# Editing an antibody Fv against the RNF25 RWD domain

The target is the RWD domain of mouse E3 ubiquitin-protein ligase RNF25: SEVEVLESIYLDELQVMKGNGRSPWEIFITLHPATAEVQDSQFVCFTLVLRIPVQYPHEVPQISIRNPRGLSDEQIHKISQALGHVAKEGLGTAMLYELIEKGKEILTDN

The starting Fv, numbered sequentially along each chain: VH: QVQLVQSGAEVKKPGSSVKVSCKASGYTSSVSPFSWVRQAPGQGLEWMGRINPVLGYPNYAQKFQGRVTITADKSTSTAYMELSSLRSEDTAVYYCARLDLSSLEDPAKEYWGQGTTVTVSS VL: QSVLTQPPSASGTPGQRVTISCSGSSSNIGLLGANWYQQLPGTAPKLLIYDDDERARGVPDRFSGSKSGTSASLAISGLQSEDEADYYCAAIDVSISERVFGGGIKLTVL

In silico complex, binder last:
């Protein structure tokens, strides 16, 4: 049901690959700075991939960054680290929205 | 500048309830959760629970389950912690805190309120 | 509240190196690591170390953290009188989905 809420918030921006007993659920969303205008939004982005384990939210999701643009390898590593900290802090509660919005916020502030 | 400002000190009788507020101002992330931690006189820190202000789902420490209610009002950036059926051992300073990981230059920025002293006595 | 165990006190003299310990388990420190907090009298706690060994902004480099197995350590080199404070380790315990603190250790500078 958390994924359904996310789909209503992000609509076509969010892609969901439903899991089964052998494969976890995965969600994909390409993130841009929250205040992006046409001329500056094209230069900085990445795709956030969240792999949702069976025990979620009592186990943190696996976080991956794909197809980064306008970001150095050092920045990508720091973004992964920051999102990992957010996930640890959210353990026990629904946290996927927080991870997505934190990713957007990081891009906006940096 | 970011601040967490808590409501003022309270003196309560056993059996009553207290509700402490924590208002965030400045460039605080709207999606960051509020956490509540208390500290009895001369004692250590004790985590009470947290809430994500957007989703409204609290997580409570088992010790306080059934007595604590944590809520948030995202329109005012304010969180509330209510503790019911107060006992003398609930006398403590109650803190709110937020961890903001949005800055890559300060990746573990953490904000604490000033604390709210709650005294439970007959 | 002693899911994480700390000795109740420690002491040192100015200029000395002091190491403060924290014992946890595979469900907390061993899995997701530890943070360290400093609390000066009459004030809120201040984050010193996050993610085992990362210093928070503005924390002097004479503070360092480490983890070995299920235990965490905070080392303070070049001990100064203003380091006299209470120190807490903290972790997320996945078995109960809670943040837990050690009992705290009072550091006295003689």
């Amino acid at each position: 049901s958390e994924v359904e809420v996310l789909e209503s918030i992000y609509l076509d921006e969010l892609q969901v690959m439903k899991g089964n007993g052998r494969s976890p659920w995965e969600i994909f969303i390409t993130l841009h700075p929250a205040t992006a205008e046409v001329q500056d939004s094209q230069f900085v982005c990445f795709t956030l991939v969240l792999r949702i384990p069976v025990q979620y939210p009592h186990e943190v999701p696996q976080i991956s960054i794909r197809n980064p643009r306008g970001l150095s390898d050092e920045q990508i590593h720091k973004i992964s680290q920051a999102l990992g900290h957010v996930a640890k802090e959210g353990l026990g509660t629904a946290m996927l929205y927080e991870l997505i919005e934190k990713g957007k916020e990081i891009l906006t502030d940096n | 500048q970011v601040q967490l400002v808590q409501s003022g000190a309270e003196v309560k009788k056993p059996g009553s309830s207290v509700k402490v507020s924590c208002k965030a101002s400045g460039y605080t992330s709207s999606v960051s959760p509020f956490s509540w931690v208390r500290q009895a006189p001369g004692q250590g820190l004790e985590w009470m629970g947290r809430i994500n202000p957007v989703l409204g789902y609290p997580n409570y420490a088992q010790k306080f389950q059934g007595r604590v209610t944590i809520t948030a009002d995202k329109s005012t950036s304010t969180a509330y912690m209510e503790l019911s059926s107060l006992r003398s051992e609930d006398t403590a300073v109650y803190y709110c805190a937020r961890l903001d990981l949005s800055s890559l230059e300060d990746p573990a920025k953490e904000y604490w309120g000033q604390g709210t002293t709650v005294t439970v006595s007959s | 509240q002693s899911v994480l165990t700390q000795p109740p006190s420690a002491s040192g003299t100015p200029g000395q190196r002091v190491t403060i310990s924290c014992s946890g388990s595979s469900s907390n420190i061993g899995l997701l690591g530890a943070n360290w907090y400093q609390q000066l009298p009459g004030t809120a706690p201040k984050l010193l170390i996050y993610d085992d060994d990362e210093r928070a902004r503005g924390v002097p480099d004479r503070f360092s953290g480490s983890k070995s197995g299920t235990s965490a350590s905070l080392a303070i080199s070049g001990l100064q009188s203003e380091d006299e404070a209470d120190y807490y380790c903290a972790a997320i315990d996945v078995s109960i989905s809670e943040r837990v603190f050690g009992g705290g250790i009072k550091l006295t500078v003689l």

All structures and outcomes here are computed predictions, and none has been checked by experiment.

## Heavy-chain loops facing the target's helices

Round 1 is heavy N52F in CDR-H2, where the asparagine hydrogen-bonds to target E98. In this binder, the edit is predicted to boost binding greatly, and the variant becomes the incumbent, the base for further edits. The ring packs against target V86, G90, M95 and E98, while heavy R50 gains a hydrogen bond to the backbone of target L91. Covering this largely nonpolar patch is probably worth more than the asparagine's polar bond.

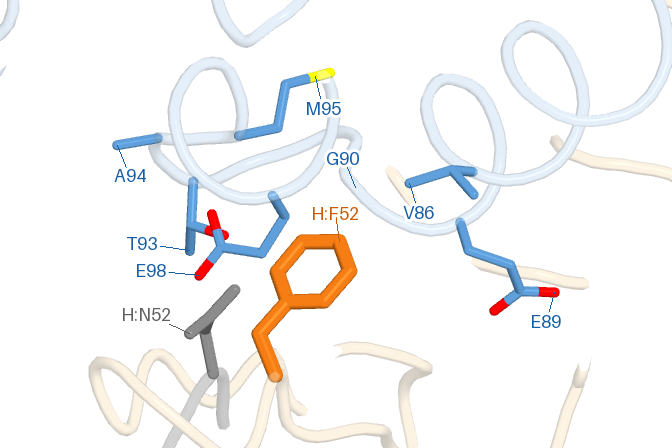
Heavy N52F, with the old side chain in gray, the new one in orange and target residues including V86, G90, M95 and E98 in blue. Dashes in these pictures mark polar contacts in a single prediction; some don't hold up in repeat predictions, and the text doesn't count them.

Round 2 is heavy L99F in CDR-H3, where the leucine rests against target E89. Swap it in and the binder is expected to bind much like the incumbent, which stays. The phenylalanine lies against target H85 instead, so this looks like an even exchange of packing partners.

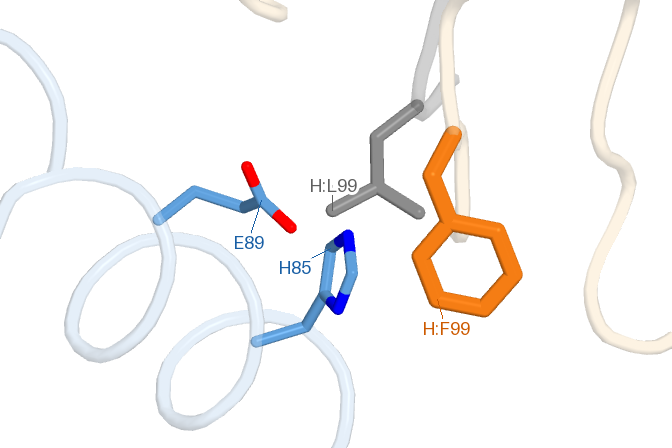
Heavy L99F beside target H85 and E89.

Round 3 combines heavy S30T+Y57S+L101T with light G30A. Heavy S30 hydrogen-bonds to target E105, heavy Y57 touches target A94, and heavy L101 touches target A82 and K102; light G30 has no lasting contact. Grafting the set onto the incumbent leaves its modelled grip about unchanged, and nothing is kept. Heavy T30 preserves the bonding, heavy S57 only grazes the surface, and heavy T101 still meets target A82. The large side chains may be dispensable, though opposing effects could be cancelling.

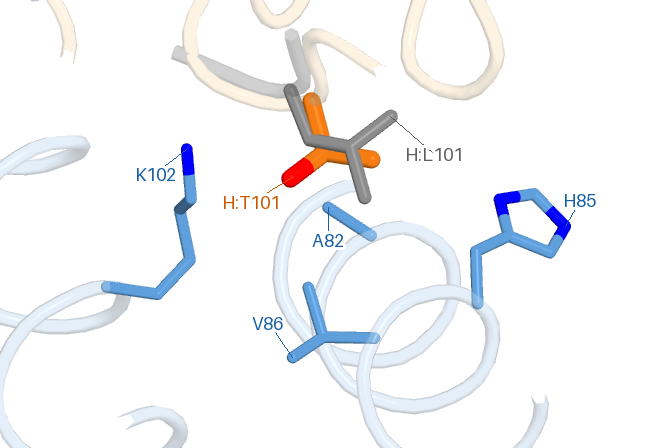
Heavy L101T with target A82, H85, V86 and K102.

## CDR-H1 at the acidic end of the helix

Round 4 is heavy Y27R, replacing a tyrosine that hydrogen-bonds to target D109. Versus the incumbent, it is predicted to bind about equally well, so the tyrosine stays. The arginine forms a salt bridge with the same aspartate. Charged groups give up favorable contact with water when they pair, which may offset the attraction.

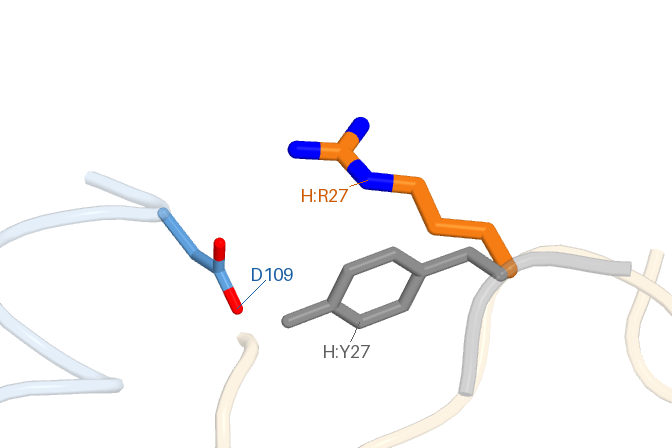
Heavy Y27R next to target D109.

Round 5 is heavy S30K. The serine hydrogen-bonds to target E105 through both backbone and side chain. According to the structural model, the edit leaves binding essentially unaffected, and it is set aside. The lysine retains only the backbone bond, suggesting that the hydroxyl contributes little.

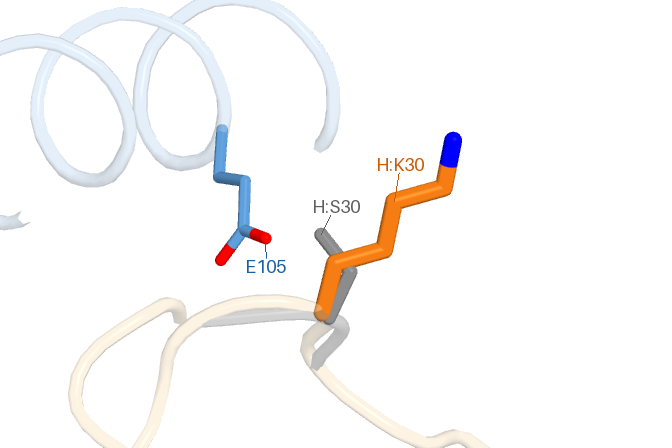
Heavy S30K next to target E105.

## CDR-H2 and the patch around target G90

Round 6 is heavy F52L, replacing the ring that sits against target V86, G90, M95 and E98. In this binder, the edit reduces predicted binding, so phenylalanine stays. Leucine still reaches target G90, M95 and E98 but misses V86, and some CDR-H1 hydrogen bonds disappear. Being hydrophobic is apparently not the whole requirement: the broader, flatter ring probably fills this site better.

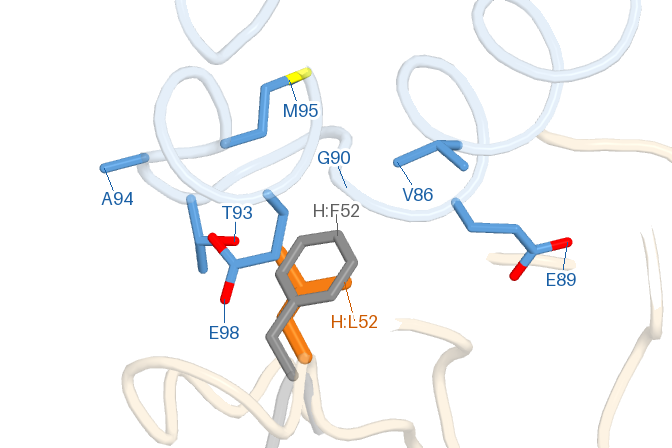
Heavy F52L among target V86, G90, M95 and E98.

## CDR-H3 and CDR-H1 around target K102

Round 7 is heavy S102Q. The serine hydrogen-bonds to target E105 and D109, and its backbone bonds to target N110. Swap in glutamine and the computed binding ends up level with the incumbent's, so the edit is dropped. The side-chain hydrogen bonds vanish, while packing against target D109 and the backbone bond survive. The lost bonds presumably add little over bonds to water.

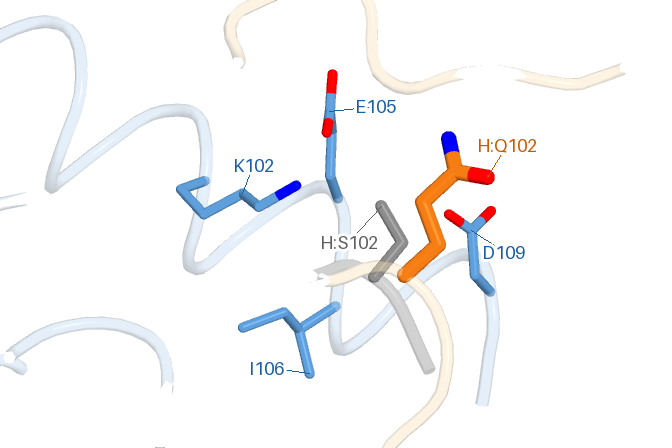
Heavy S102Q with target K102, E105, I106 and D109.

Round 8 is heavy S102N, replacing the same serine beside target E105, D109 and N110. Grafting it onto the incumbent leaves the predicted grip much as it was, and serine stays. Asparagine hydrogen-bonds to target K102, E105 and D109 and keeps the backbone bond. Since neither a richer nor a poorer network shifts the outcome, the choice among these polar side chains seems unimportant.

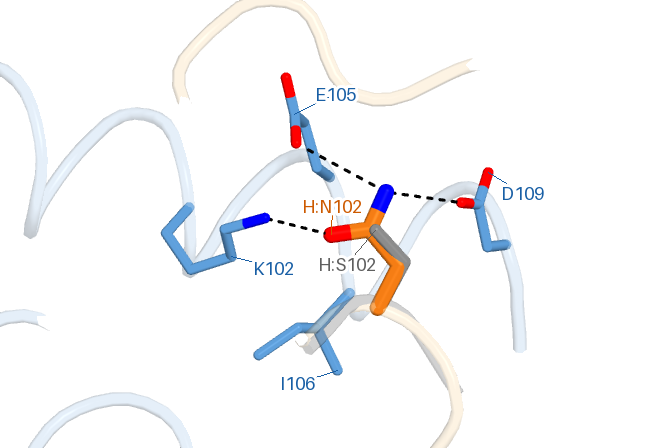
Heavy S102N with target K102, E105, I106 and D109.

Round 9 is heavy S32D in CDR-H1, where the serine hydrogen-bonds to target K102. Versus the incumbent, the variant binds about equally well in the model and is not adopted. The aspartate makes a salt bridge with target K102 but also sits close to the negative target E105. Attraction and repulsion plausibly cancel.

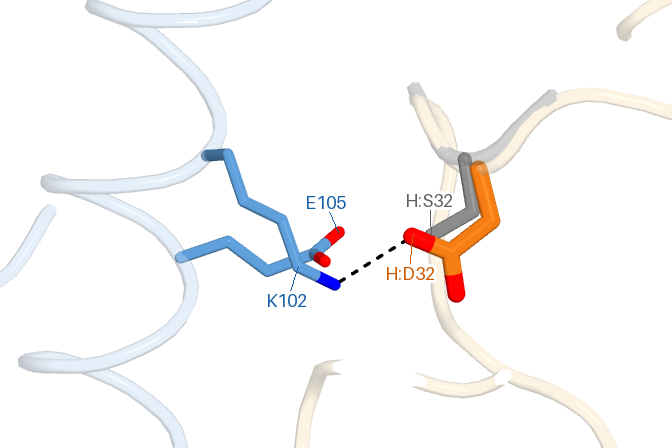
Heavy S32D near target K102 and E105.

Round 10 is heavy S32D+P58T+L99F+L101S. Beforehand, heavy S32 bonds to target K102, heavy P58 just brushes target T93, heavy L99 touches target E89, and heavy L101 touches target A82 and K102. According to the structural model, the combination increases binding, and all four edits enter the incumbent.

Heavy D32 now pairs with target K102, still near E105, and heavy F99 lies against target H85. Heavy S101 keeps only target A82, while heavy T58 remains marginal. The contacts do not explain the gain. Heavy S32D and L99F are each neutral alone and the other two are never isolated, so no single edit earns the credit.

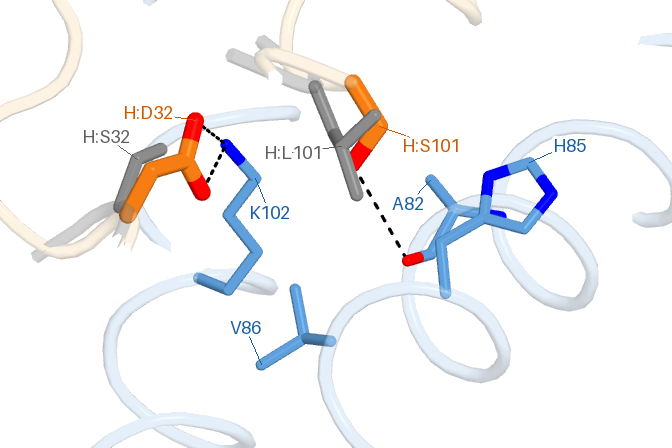
Heavy L101S+S32D with target A82, H85, V86 and K102.

## The light chain near target K88 and L91

Round 11 is light S97N in CDR-L3, where the serine hydrogen-bonds to target H58 and touches target L91. In this binder, the edit is not predicted to alter binding appreciably, and it is left out. Asparagine keeps the hydrogen bond and shifts its packing to target G92, so either small polar residue appears to do the job.

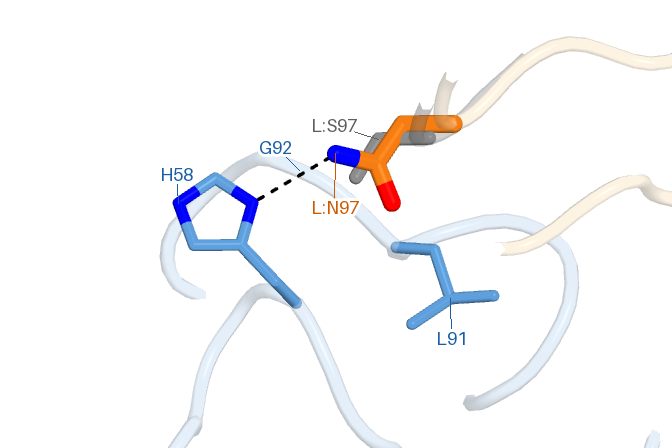
Light S97N beside target H58, L91 and G92.

Round 12 is light V94T, at a valine that leans on target L91. Swap in threonine and the binder is expected to bind much like the incumbent, which keeps its valine. Threonine leans on the same leucine. Both side chains are branched and similar in size, so shape may matter more here than polarity.

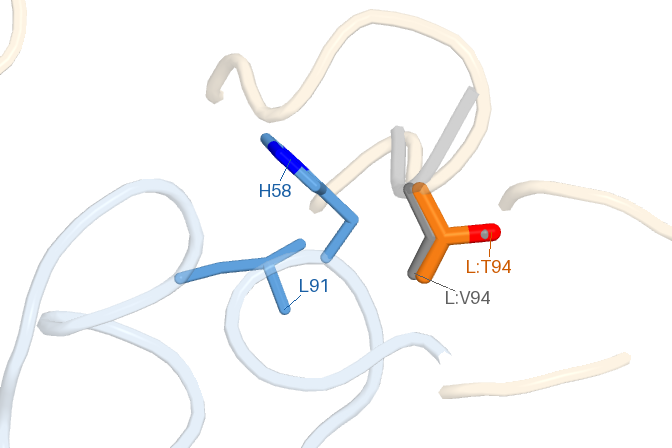
Light V94T beside target H58 and L91.

Round 13 is light L32E in CDR-L1. The leucine lies along target K88 and hydrogen-bonds to it through the backbone. Grafting glutamate onto the incumbent makes no clear difference to the modelled grip, so it is not retained. Those contacts persist, and a salt bridge to the lysine is added. Target K88 already has a partner in light D51, which may limit the value of another acid.

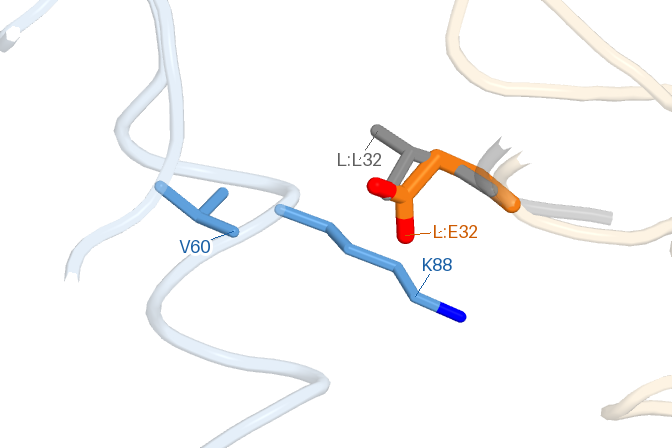
Light L32E with target V60 and K88.

## Both chains around target E89

Round 14 combines heavy F52M+F99Y+D100V with light I92D. Heavy F52 covers target V86, G90, M95 and E98, heavy F99 touches target H85, heavy D100 forms a salt bridge with target K102, and light I92 touches target K88 and L91. Versus the incumbent, this variant is predicted to bind far worse and is discarded.

Heavy M52 reaches only target G90 and E98, heavy V100 has no stable contact, and light D92 loses target L91. Heavy Y99 still meets target H85. Thinner nonpolar packing and the missing salt bridge are both plausible causes, but their shares cannot be separated.

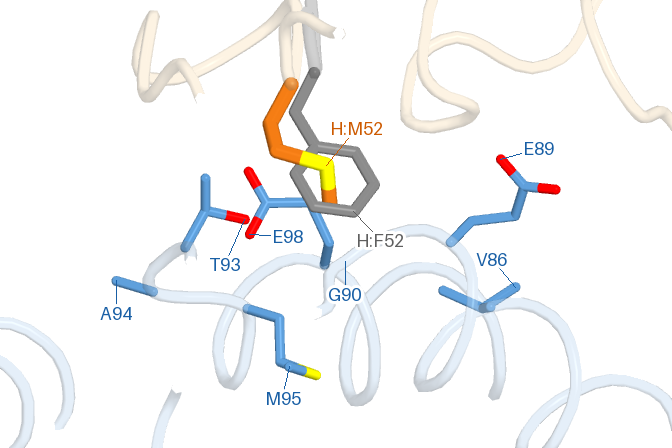
Heavy F52M among target V86, G90, M95 and E98.

Round 15 is light R99I in CDR-L3, where the arginine forms a salt bridge with target E89. According to the structural model, the edit decreases binding sharply, and arginine stays. The Fv can no longer be placed reliably on the target, so there are no new contacts to read. Isoleucine cannot balance the glutamate's charge, and a loss this large from a lone edit suggests that the pair anchors the interface.

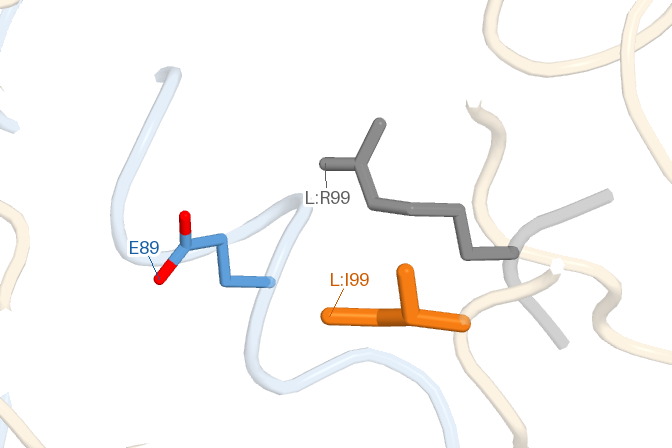
Light R99I with target E89.

Round 16 is heavy S29K+R50E+T58L+L104F. Heavy S29 hydrogen-bonds to target E105, and heavy R50 to target T93 and the backbone of target E89, G90 and L91. Heavy T58 skims target T93, while heavy L104 nestles among target Q75, K78, I79, I106 and N110. In this binder, the set greatly reduces predicted binding and is rejected.

No trustworthy binding arrangement emerges. Reversing the charge at heavy 50 could break its hydrogen bonds and repel target E89, and a ring at heavy 104 could be too bulky, but neither idea is tested separately.

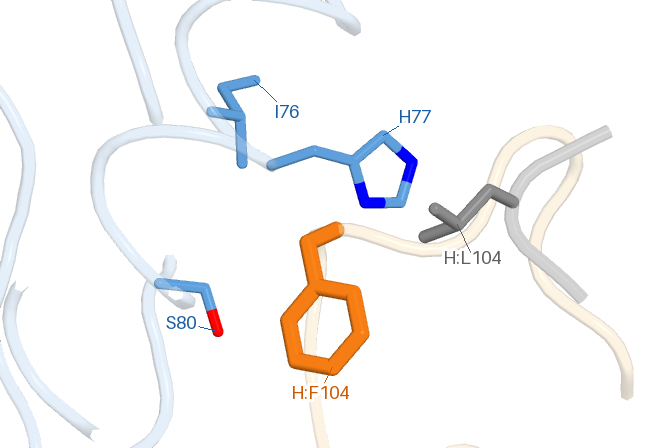
Heavy L104F, with the old binder laid onto the new pose, near target I76, H77 and S80.

## The edges of CDR-H1 and CDR-H2

Round 17 is heavy S29R, at the serine that hydrogen-bonds to target E105. Swap in arginine and predicted binding ends up about where it was, so the incumbent stands. The arginine lies against target E105 and forms a salt bridge with target D109, but it also approaches the positive target K102. As at heavy 32, the mixed charges on this helix may take back what a new pair offers.

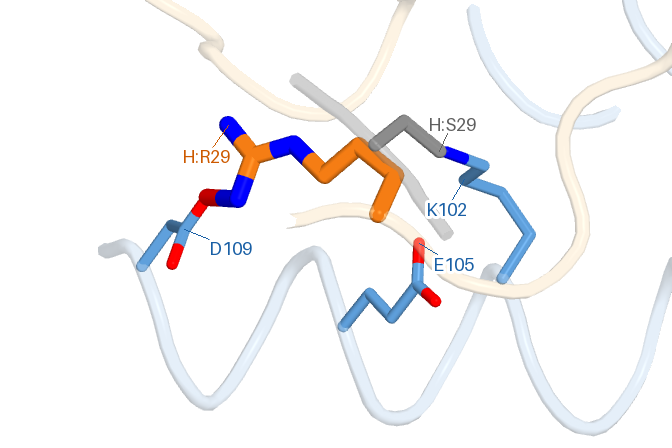
Heavy S29R near target K102, E105 and D109.

Round 18 is heavy Y57T in CDR-H2, where the tyrosine rests on target A94. Grafting it onto the incumbent slightly improves the predicted grip, and the edit is kept. Threonine packs against target T93 instead. Elsewhere, heavy V31 gains target E98, and heavy F52 trades target M95 for E89. A compact branched residue may let the loop settle a little better; serine, tried alongside other edits in round 3, hardly reaches this surface.

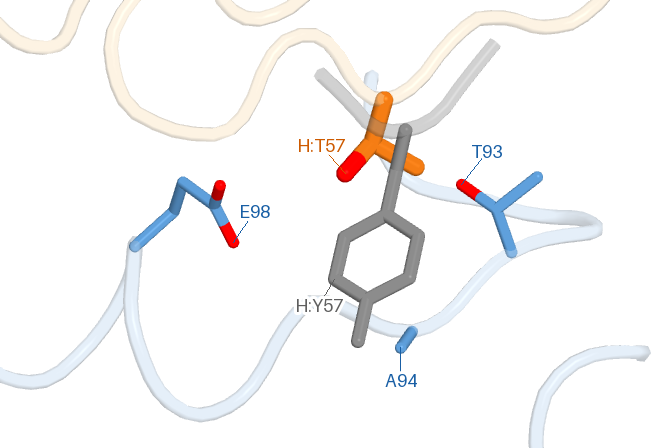
Heavy Y57T beside target T93, A94 and E98.

## The interface as a whole

The best design overall is the round 18 incumbent, carrying heavy S32D+N52F+Y57T+P58T+L99F+L101S and an unchanged light chain. It is predicted to bind far better than the starting Fv, with a confidently modelled interface.

Its sequence: VH: QVQLVQSGAEVKKPGSSVKVSCKASGYTSSVDPFSWVRQAPGQGLEWMGRIFPVLGTTNYAQKFQGRVTITADKSTSTAYMELSSLRSEDTAVYYCARFDSSSLEDPAKEYWGQGTTVTVSS VL: QSVLTQPPSASGTPGQRVTISCSGSSSNIGLLGANWYQQLPGTAPKLLIYDDDERARGVPDRFSGSKSGTSASLAISGLQSEDEADYYCAAIDVSISERVFGGGIKLTVL

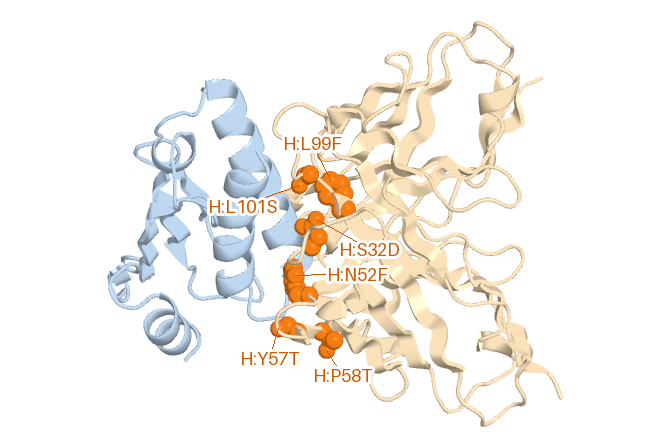
The whole final complex, with the target in pale blue, the binder in pale orange and side chains that differ from the start as orange spheres.

The predictions favor a binder centered on the target surface around E89 and G90. The clearest preferences are phenylalanine at heavy 52, covering the patch beside target G90, and arginine at light 99, pairing with target E89. The modelled contacts also support keeping heavy R50 against the target's backbone, heavy L104 between the helices, an acid at heavy 100 and a nonpolar light I92 on target L91, although these four change only in combined edits.

Around that center, the predictions slightly favor threonine at heavy 57, and they favor heavy D32, T58, F99 and S101 as a group. They tolerate the substitutions tried singly at heavy 27, 29, 30 and 102 and at light 32, 94 and 97, and an added salt bridge at the rim brings no clear predicted gain by itself. What they disfavor is a smaller or polar residue at heavy 52, a nonpolar replacement for light R99 and, less certainly, an acid at heavy 50 or light 92.